Designing an antibody Fv against a Dyadobacter single-stranded DNA-binding protein

The site on this plasmid-derived single-stranded DNA-binding protein from Dyadobacter mixes aromatic and aliphatic side chains with charges of both signs. A binder has to cover nonpolar surface without leaving the neighbouring charged groups buried and unpaired. All structures and binding effects here are computed, and none is measured.

Target sequence: MQNLTIIGNLGDDAKQVDLKDWKPFLAFSVACTRKNKAGESLTQWYNCRTSNLALLEHLTKGKKLHISGRPDFSTFTDKDGEAKVSVNISVDRIDLI

Starting Fv: VH: EVQLVQSGAEVKKPGESLKISCKGSGYTFTDYEMHWVRQAPGQRLEWMGSIDTKKGTTAYNQKFKDRFVFSLDTSVSTAYLQISSLKAEDTAVYYCARDYRNTLAYWGQGTTVTVSS VL: DIQMTQSPSSVSASVGDRVTITCSASQGLWDLLNWYQQKPGKAPKLLIYHVKYLQSGVPSRFSGSGSGTDFTLTISSLQPEDFATYYCQYYWLSRATFGGGTKLEIK

Folding the sequences together gives this model.
């Protein structure tokens, strides 16, 4: 079992996703921002989903969230040839702060 | 039946502006988001962005965040793409497309824009 | 932002051939990958949605498969009307990123 806990801000309003043969879920992206030693802002994005559709009208752009869930990591190469990591979270718990 | 009808072809000079319309019919306009897609002559499709027709919230492809503005007039079920400070490289066909369940199932006929000096 | 890499960029084939087109997403989340067919001078037409489901009116010689980051469109026996450009597209959070396209030409 793997668990990842983050605190961050919604990038945009959550959207309902309706895949054929799947139960509907809400999808949203969360930004966690920190500063490095040089004072530069570094932002890590997390792609989240929740089966709790009742949250749709509450998960609005800019909201601060405490999230825990099961992570999935994948790697890709961006347009500049740099290795990057995509972090996906199947949300188990979500609290609006 | 769902239809998206776009305004007619435009011939413009560099530095001018234009506004393309996309009128939706056969459905409730504010229930679905509208997308804009560009295709330069002989080139691939480029997703430009989308607009939530109920809230007016936009999402732009980073490439098109400057000079390109999406807007709406929900009273006439119409989405707009405004392009300012036109350049020769803006020569393309511009499509509107409506979503359906995370697809772009419905497309306008396209608006051909030619920018030449 | 999600990037789509589509290959090959073009393919020459004969009627009756089996043709395979691939598409790779920069991030693998869900089965929100669609395929479109575009003929010259026409708007794109939705062909396959959510990886593997045929849009109404699409012949059964078309099929889609894949998961995660890697997806495939297959035409099992190419017909004359299938010569077109094909695009994959990932639809996520009101963003609809297209692949670079694959031009399918008659040999």
């Amino acid at each position: 079992m793997q668990n990842l806990t983050i605190i961050g801000n919604l990038g945009d309003d959550a959207k309902q996703v309706d895949l054929k043969d799947w139960k509907p879920f809400l999808a949203f992206s969360v930004a966690c921002t920190r500063k490095n030693k040089a004072g530069e802002s570094l932002t890590q994005w997390y792609n989240c989903r929740t089966s709790n559709l009742a949250l749709l009208e509450h998960l609005t752009k800019g909201k601060k969230l405490h999230i825990s869930g099961r992570p999935d990591f994948s790697t890709f190469t961006d347009k500049d040839g740099e290795a990057k990591v995509s972090v996906n979270i199947s949300v188990d718990r979500i609290d609006l702060i | 039946e769902v239809q998206l009808v776009q305004s007619g072809a435009e011939v413009k000079k560099p530095g001018e502006s234009l506004k393309i319309s996309c009128k939706g019919s056969g459905y409730t306009f504010t229930d679905y988001e509208m997308h804009w897609v560009r295709q330069a002559p002989g080139q691939r499709l480029e997703w430009m962005g989308s607009i939530d027709t109920k809230k007016g919230t936009t999402a732009y492809n980073q490439k098109f965040k400057d000079r390109f503005v999406f807007s709406l007039d929900t009273s006439v079920s119409t989405a707009y793409l405004q392009i300012s400070s036109l350049k020769a490289e803006d020569t393309a066909v511009y499509y509107c497309a409506r979503d359906y369940r995370n697809t772009l199932a419905y497309w306008g006929q396209g608006t051909t824009v030619t920018v030449s000096s | 932002d999600i990037q789509m890499t589509q290959s090959p960029s073009s393919v020459s084939a004969s009627v009756g051939d089996r043709v395979t087109i691939t598409c790779s997403a920069s991030q693998g989340l869900w089965d929100l990958l669609n395929w479109y067919q575009q003929k010259p001078g026409k708007a794109p037409k939705l062909l396959i949605y959510h990886v593997k489901y045929l849009q109404s009116g699409v012949p059964s010689r078309f099929s889609g498969s894949g998961s995660g980051t890697d997806f495939t469109l297959t035409i099992s026996s190419l017909q004359p009307e299938d010569f077109a450009t094909y695009y994959c597209q990932y639809y996520w959070l009101s963003r609809a990123t297209f692949g670079g396209g694959t031009k399918l030409e008659i040999k």

Numbering is sequential along each chain, not by an antibody scheme. Each trial modifies the best design so far, called the template.

Trial 1. With light-chain tyrosine 53 changed to histidine, the complex is likely looser than with the template. Tyr53, in CDR-L2, rests against target Lys20 and hydrogen-bonds to Asp21. The variant cannot be placed reliably, but a smaller, more polar ring may cover the lysine's hydrocarbon stem less well.

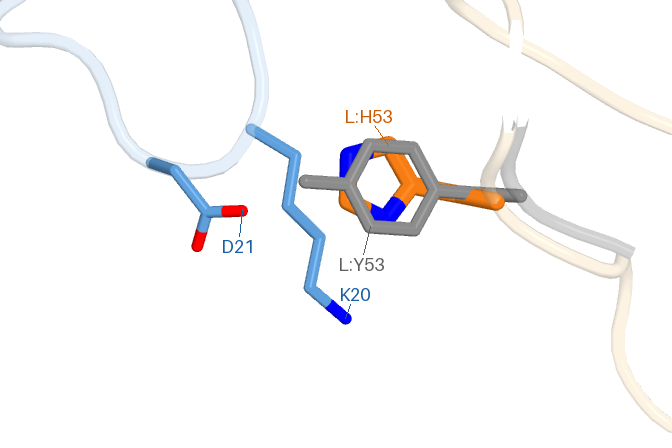
Light-chain tyrosine 53 to histidine near target Lys20 and Asp21, with the old side chain gray, the new one orange and target residues blue. Each close-up shows one of several predicted models, with close polar atoms joined by dashes; only those that persist from model to model count as bonds in the text.

Trial 2. The variant with light-chain leucine 32 changed to tyrosine is predicted to be the weaker binder. Leu32, in CDR-L1, makes nonpolar contact with target Val17 and Leu19. No dependable binding geometry emerges for tyrosine, which may be too bulky here.

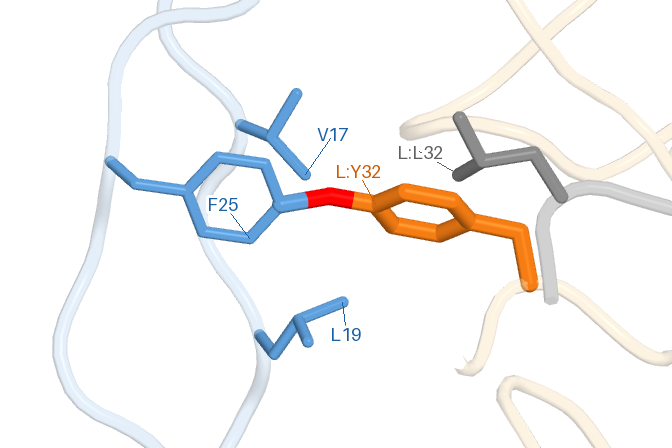
Light-chain leucine 32 to tyrosine, with target Val17, Leu19 and Phe25.

Trial 3. Changing heavy-chain aspartate 52 to leucine and light-chain leucine 32 to methionine is expected to weaken the interface. Leucine cannot keep the salt bridge from Asp52, in CDR-H2, to target Lys15, and flexible methionine may fit Val17 and Leu19 less snugly. The variant's placement is uncertain, and either change could be responsible.

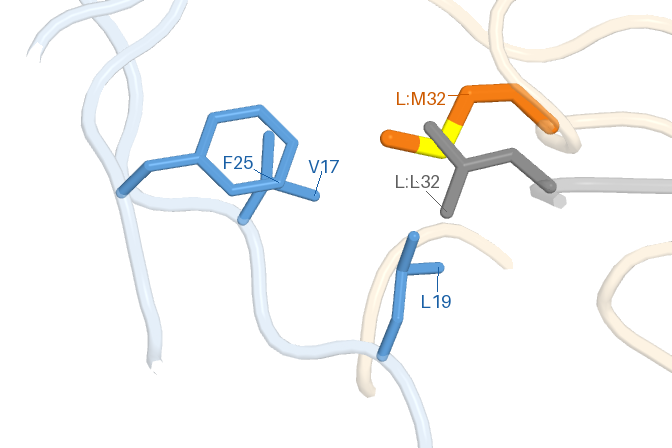
Light-chain leucine 32 to methionine, with target Val17, Leu19 and Phe25.

Trial 4. Light-chain leucine 29 to methionine with light-chain aspartate 31 to serine is likely neutral for binding. In CDR-L1, Met29 lies against target Asn47 and Asn88 as leucine does, and Ser31 only grazes Leu19, like the aspartate. The template stays.

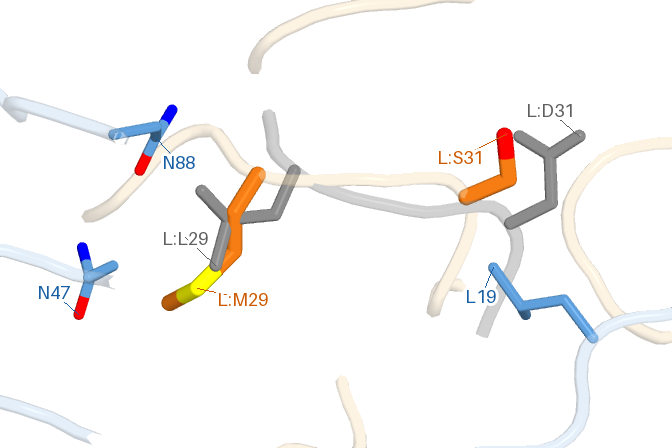
Light-chain leucine 29 to methionine and aspartate 31 to serine, with target Leu19, Asn47 and Asn88.

Trial 5. With light-chain glutamine 27 changed to tryptophan and light-chain tyrosine 49 to arginine, the complex is likely about as tight as before. Trp27, in CDR-L1, keeps glutamine's contacts with target Phe76 and Ser86, reaches Asn47 and hydrogen-bonds to Ser86. Framework Arg49 gives up tyrosine's contact with target Lys20 and merely brushes Asp18, while light-chain His50 loses its hydrogen bond to the Lys20 backbone. Gains and losses may cancel, and neither change is kept.

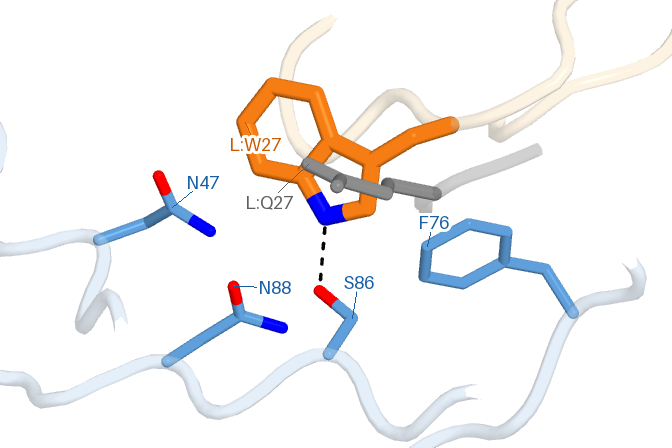
Light-chain glutamine 27 to tryptophan, with target Asn47, Phe76, Ser86 and Asn88.

Trial 6. The heavy-chain arginine 101 to leucine variant is computed to bind more weakly. Arg101, in CDR-H3, has only marginal contact with target Asp18, and the variant has no reliable placement, so contacts explain little. Arginine may attract this acidic loop from a distance.

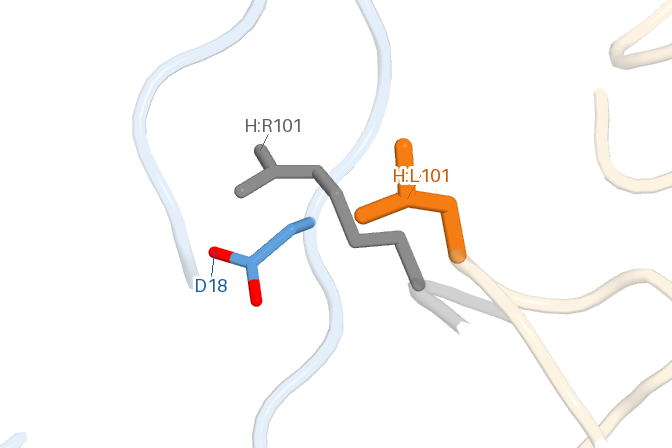
Heavy-chain arginine 101 to leucine, with target Asp18.

Trial 7. Under light-chain histidine 50 to glutamate and light-chain tyrosine 53 to aspartate, the modelled interface becomes weaker. These CDR-L2 rings cover target Leu19 and Lys20 and hydrogen-bond to the Lys20 backbone and to Asp21. Their replacements cannot be positioned with confidence, but plausibly offer less nonpolar surface and repel target Asp18 and Asp21.

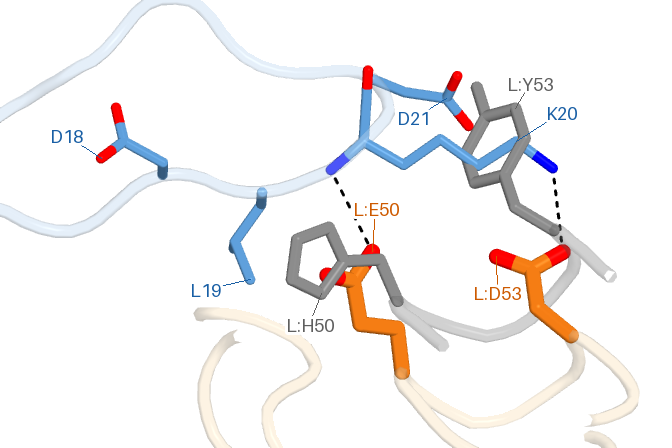
Light-chain histidine 50 to glutamate and tyrosine 53 to aspartate, with target Asp18, Leu19, Lys20 and Asp21.

Trial 8. Heavy-chain arginine 101 to serine with light-chain histidine 50 to aspartate is likely detrimental to binding. The pair removes a positive charge near target Asp18 and puts an acid in place of the ring against Leu19. Repulsion from the loop is again possible, though the variant's geometry is unresolved.

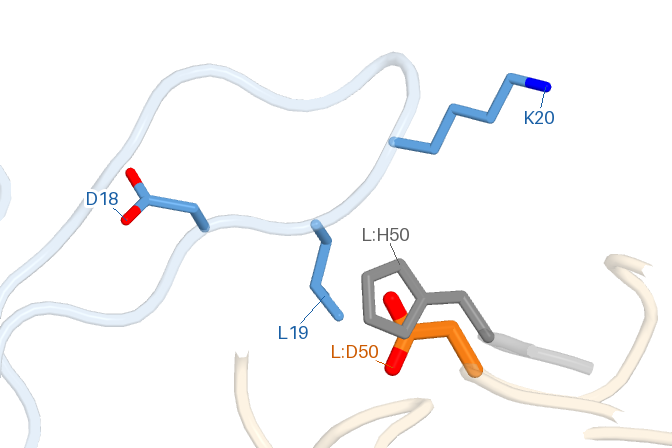
Light-chain histidine 50 to aspartate, with target Asp18, Leu19 and Lys20.

Trial 9. With light-chain tryptophan 30 changed to tyrosine, the complex is likely much tighter. Trp30, in CDR-L1, sits against target Phe25 and Arg49. Tyrosine keeps those contacts, adds Trp22 and hydrogen-bonds to Arg49. Its smaller ring appears to fit the aromatic patch better while offering the arginine a polar partner. This variant becomes the template.

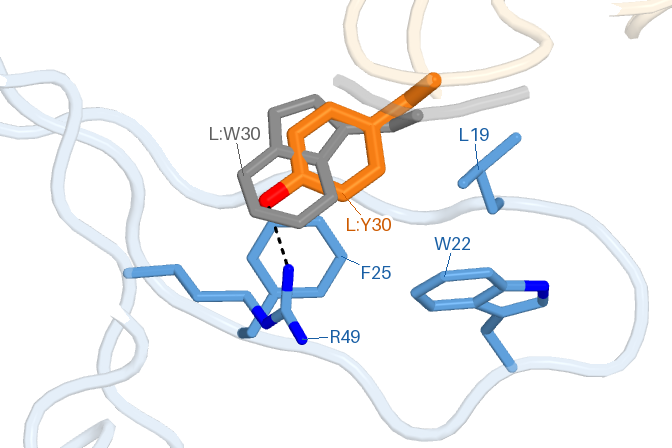
Light-chain tryptophan 30 to tyrosine, with target Leu19, Trp22, Phe25 and Arg49.

Trial 10. The variant with light-chain aspartate 31 changed to proline and light-chain tyrosine 53 to phenylalanine is predicted to be the stronger binder. Where aspartate skims target Leu19, proline's nonpolar ring nestles against Leu19 and Trp22. Phe53 stays on target Lys20 without the hydrogen bond to Asp21, suggesting that the ring matters more than that bond. Light-chain Trp92 also gains contact with target Val17, while light-chain Leu29 leaves target Asn47. Neither change can be credited alone, and both carry forward.

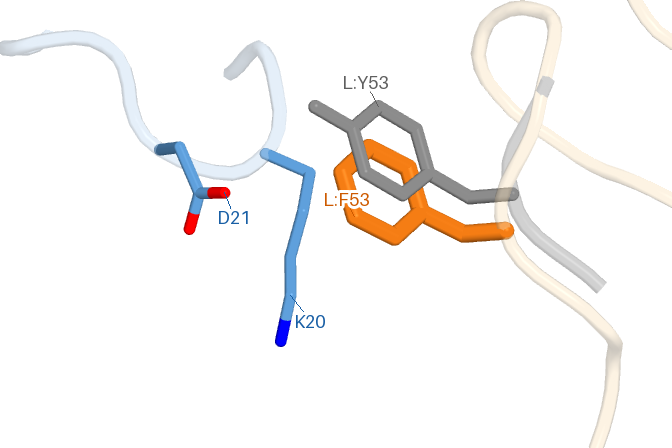
Light-chain tyrosine 53 to phenylalanine, with target Lys20 and Asp21.

Trial 11. Changing heavy-chain lysine 55 to alanine and light-chain tyrosine 49 to tryptophan is expected to weaken the interface. Alanine removes the CDR-H2 salt bridge to target Asp13, while Trp49 still lies against Lys20. Light-chain Tyr30 and Leu32 pick up contacts with target Leu19 and Val17 respectively. The lost charge pair is the likelier cause, though it is not tested alone.

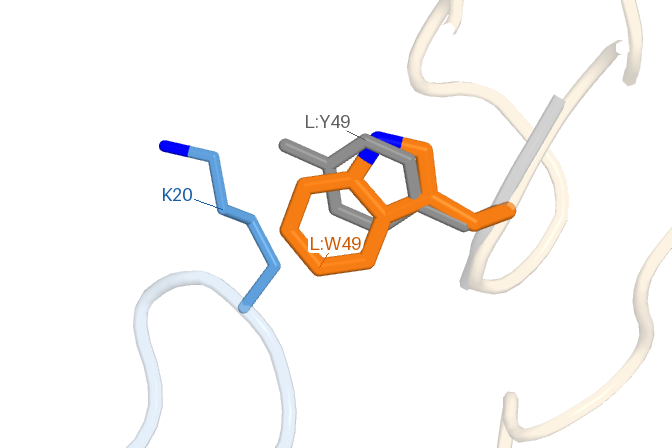
Light-chain tyrosine 49 to tryptophan, with target Lys20.

Trial 12. Heavy-chain asparagine 102 to serine with light-chain glycine 28 to lysine is likely beneficial for binding. Ser102, in CDR-H3, loses asparagine's hydrogen bond to the target Asp18 backbone and makes no lasting contact. Lys28, in CDR-L1, just reaches target Ser74, where glycine has no consistent partner. These contacts do not explain the gain. Both changes enter the template.

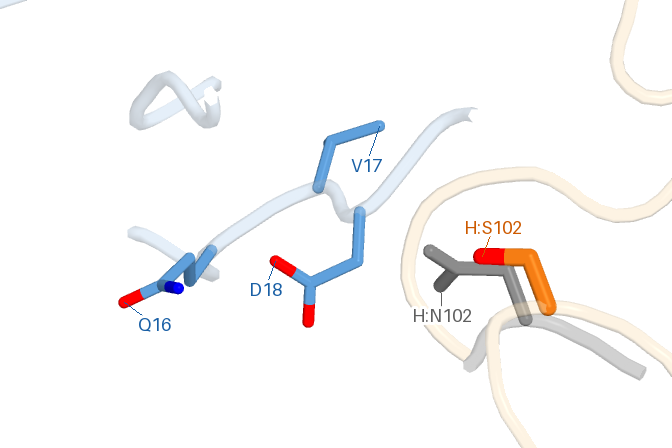
Heavy-chain asparagine 102 to serine, with target Gln16, Val17 and Asp18.

Trial 13. With heavy-chain aspartate 52 changed to glutamate and light-chain histidine 50 to phenylalanine, the complex is likely far looser. By now Asp52 only grazes target Lys15, whereas His50 contacts Leu19 and Lys20 and hydrogen-bonds to the Lys20 backbone. Phenylalanine's ring cannot make that bond, a plausible cause, although the variant cannot be placed reliably and glutamate may contribute.

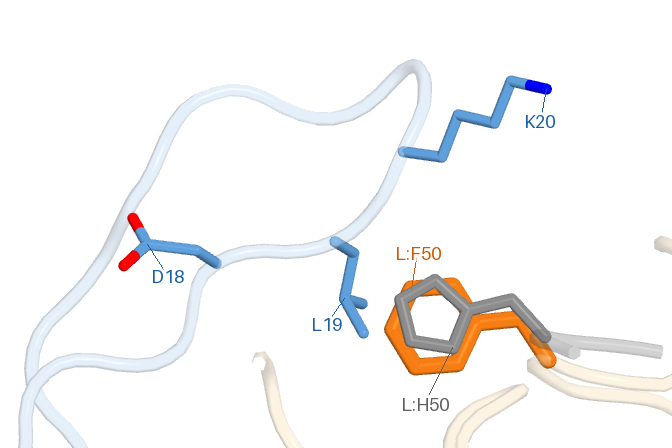
Light-chain histidine 50 to phenylalanine, with target Asp18, Leu19 and Lys20.

Trial 14. The variant with heavy-chain glutamate 33 changed to aspartate and light-chain leucine 29 to isoleucine is predicted to be neither stronger nor weaker. Neither original residue holds a persistent target contact at this stage. Asp33, in CDR-H1, brushes target Lys15, and Ile29 remains unengaged. The template stays.

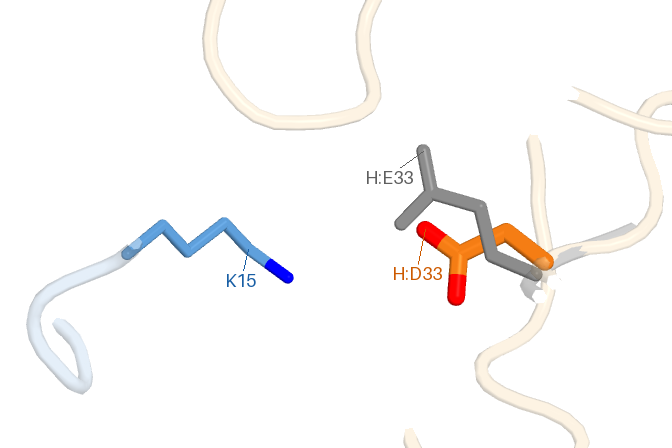
Heavy-chain glutamate 33 to aspartate, with target Lys15.

Trial 15. Under heavy-chain arginine 101 to aspartate and light-chain tyrosine 49 to arginine, the modelled interface becomes much weaker. Arg101 lightly touches target Asp18 and Lys20, whereas Asp101 grazes only Asp18, bringing like charges together. Arg49 abandons target Lys20, and light-chain His50 loses both its packing and its hydrogen bond there. The same arginine is tolerated alongside light-chain Trp27 in trial 5, so the charge reversal may add to the cost.

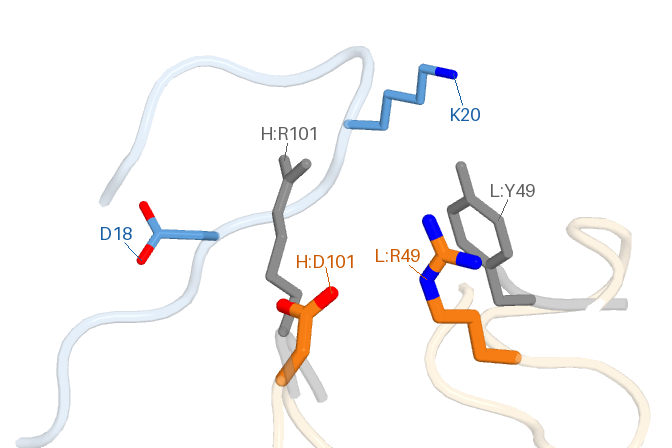
Heavy-chain arginine 101 to aspartate and light-chain tyrosine 49 to arginine, with target Asp18 and Lys20.

Trial 16. Light-chain tyrosine 30 to phenylalanine with light-chain leucine 93 to glutamate is likely very detrimental to binding. Phenylalanine lacks the hydroxyl for bonding to target Arg49, and glutamate puts a charge where Leu93, in CDR-L3, rests on target Lys15 and Ala27. Either could matter, and the variant's geometry is uncertain.

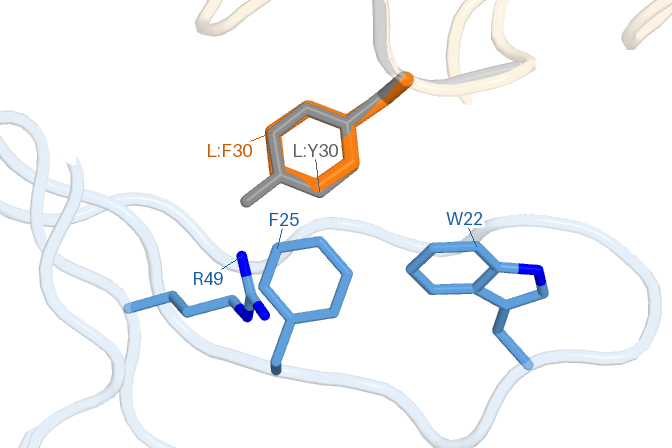
Light-chain tyrosine 30 to phenylalanine, laid onto the earlier design's pose, with target Trp22, Phe25 and Arg49.

The best design comes from trial 12 and carries light-chain Lys28, Tyr30, Pro31 and Phe53 with heavy-chain Ser102. Its interface is modelled with confidence, and it is predicted to bind far more strongly than the starting Fv.

Final Fv: VH: EVQLVQSGAEVKKPGESLKISCKGSGYTFTDYEMHWVRQAPGQRLEWMGSIDTKKGTTAYNQKFKDRFVFSLDTSVSTAYLQISSLKAEDTAVYYCARDYRSTLAYWGQGTTVTVSS VL: DIQMTQSPSSVSASVGDRVTITCSASQKLYPLLNWYQQKPGKAPKLLIYHVKFLQSGVPSRFSGSGSGTDFTLTISSLQPEDFATYYCQYYWLSRATFGGGTKLEIK

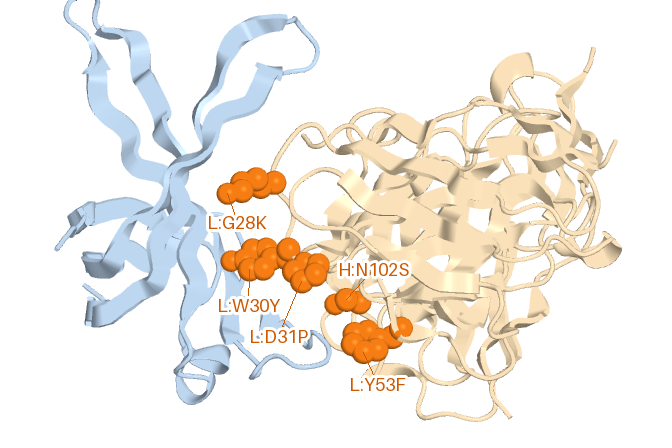
The final complex, with the target pale blue, the binder pale orange and side chains that differ from the start as orange spheres.

The predictions favor an interface carried mainly by the light chain. The clearest preference is tyrosine at light-chain 30, fitting against target Trp22 and Phe25 while hydrogen-bonding to Arg49. Compact nonpolar residues, light-chain Pro31 and Leu32, suit target Leu19. Around target Lys20, the favored arrangement has aromatic rings at light-chain 49 and 53, with His50 bonding to the target backbone. Light-chain Trp92 and Leu93 cover the strand surface around target Val17, Phe25 and Ala27, and light-chain Ser94 hydrogen-bonds to target Lys15. The heavy chain appears to need positive charge, with Lys55 at target Asp13 and Arg101 near Asp18.

The predictions disfavor tyrosine at light-chain 32, histidine at light-chain 53 and leucine at heavy-chain 101. With less certainty, because these changes come in pairs, they also argue against replacing light-chain His50, putting acids beside the target's Asp18 to Asp21 loop, or charging light-chain 93.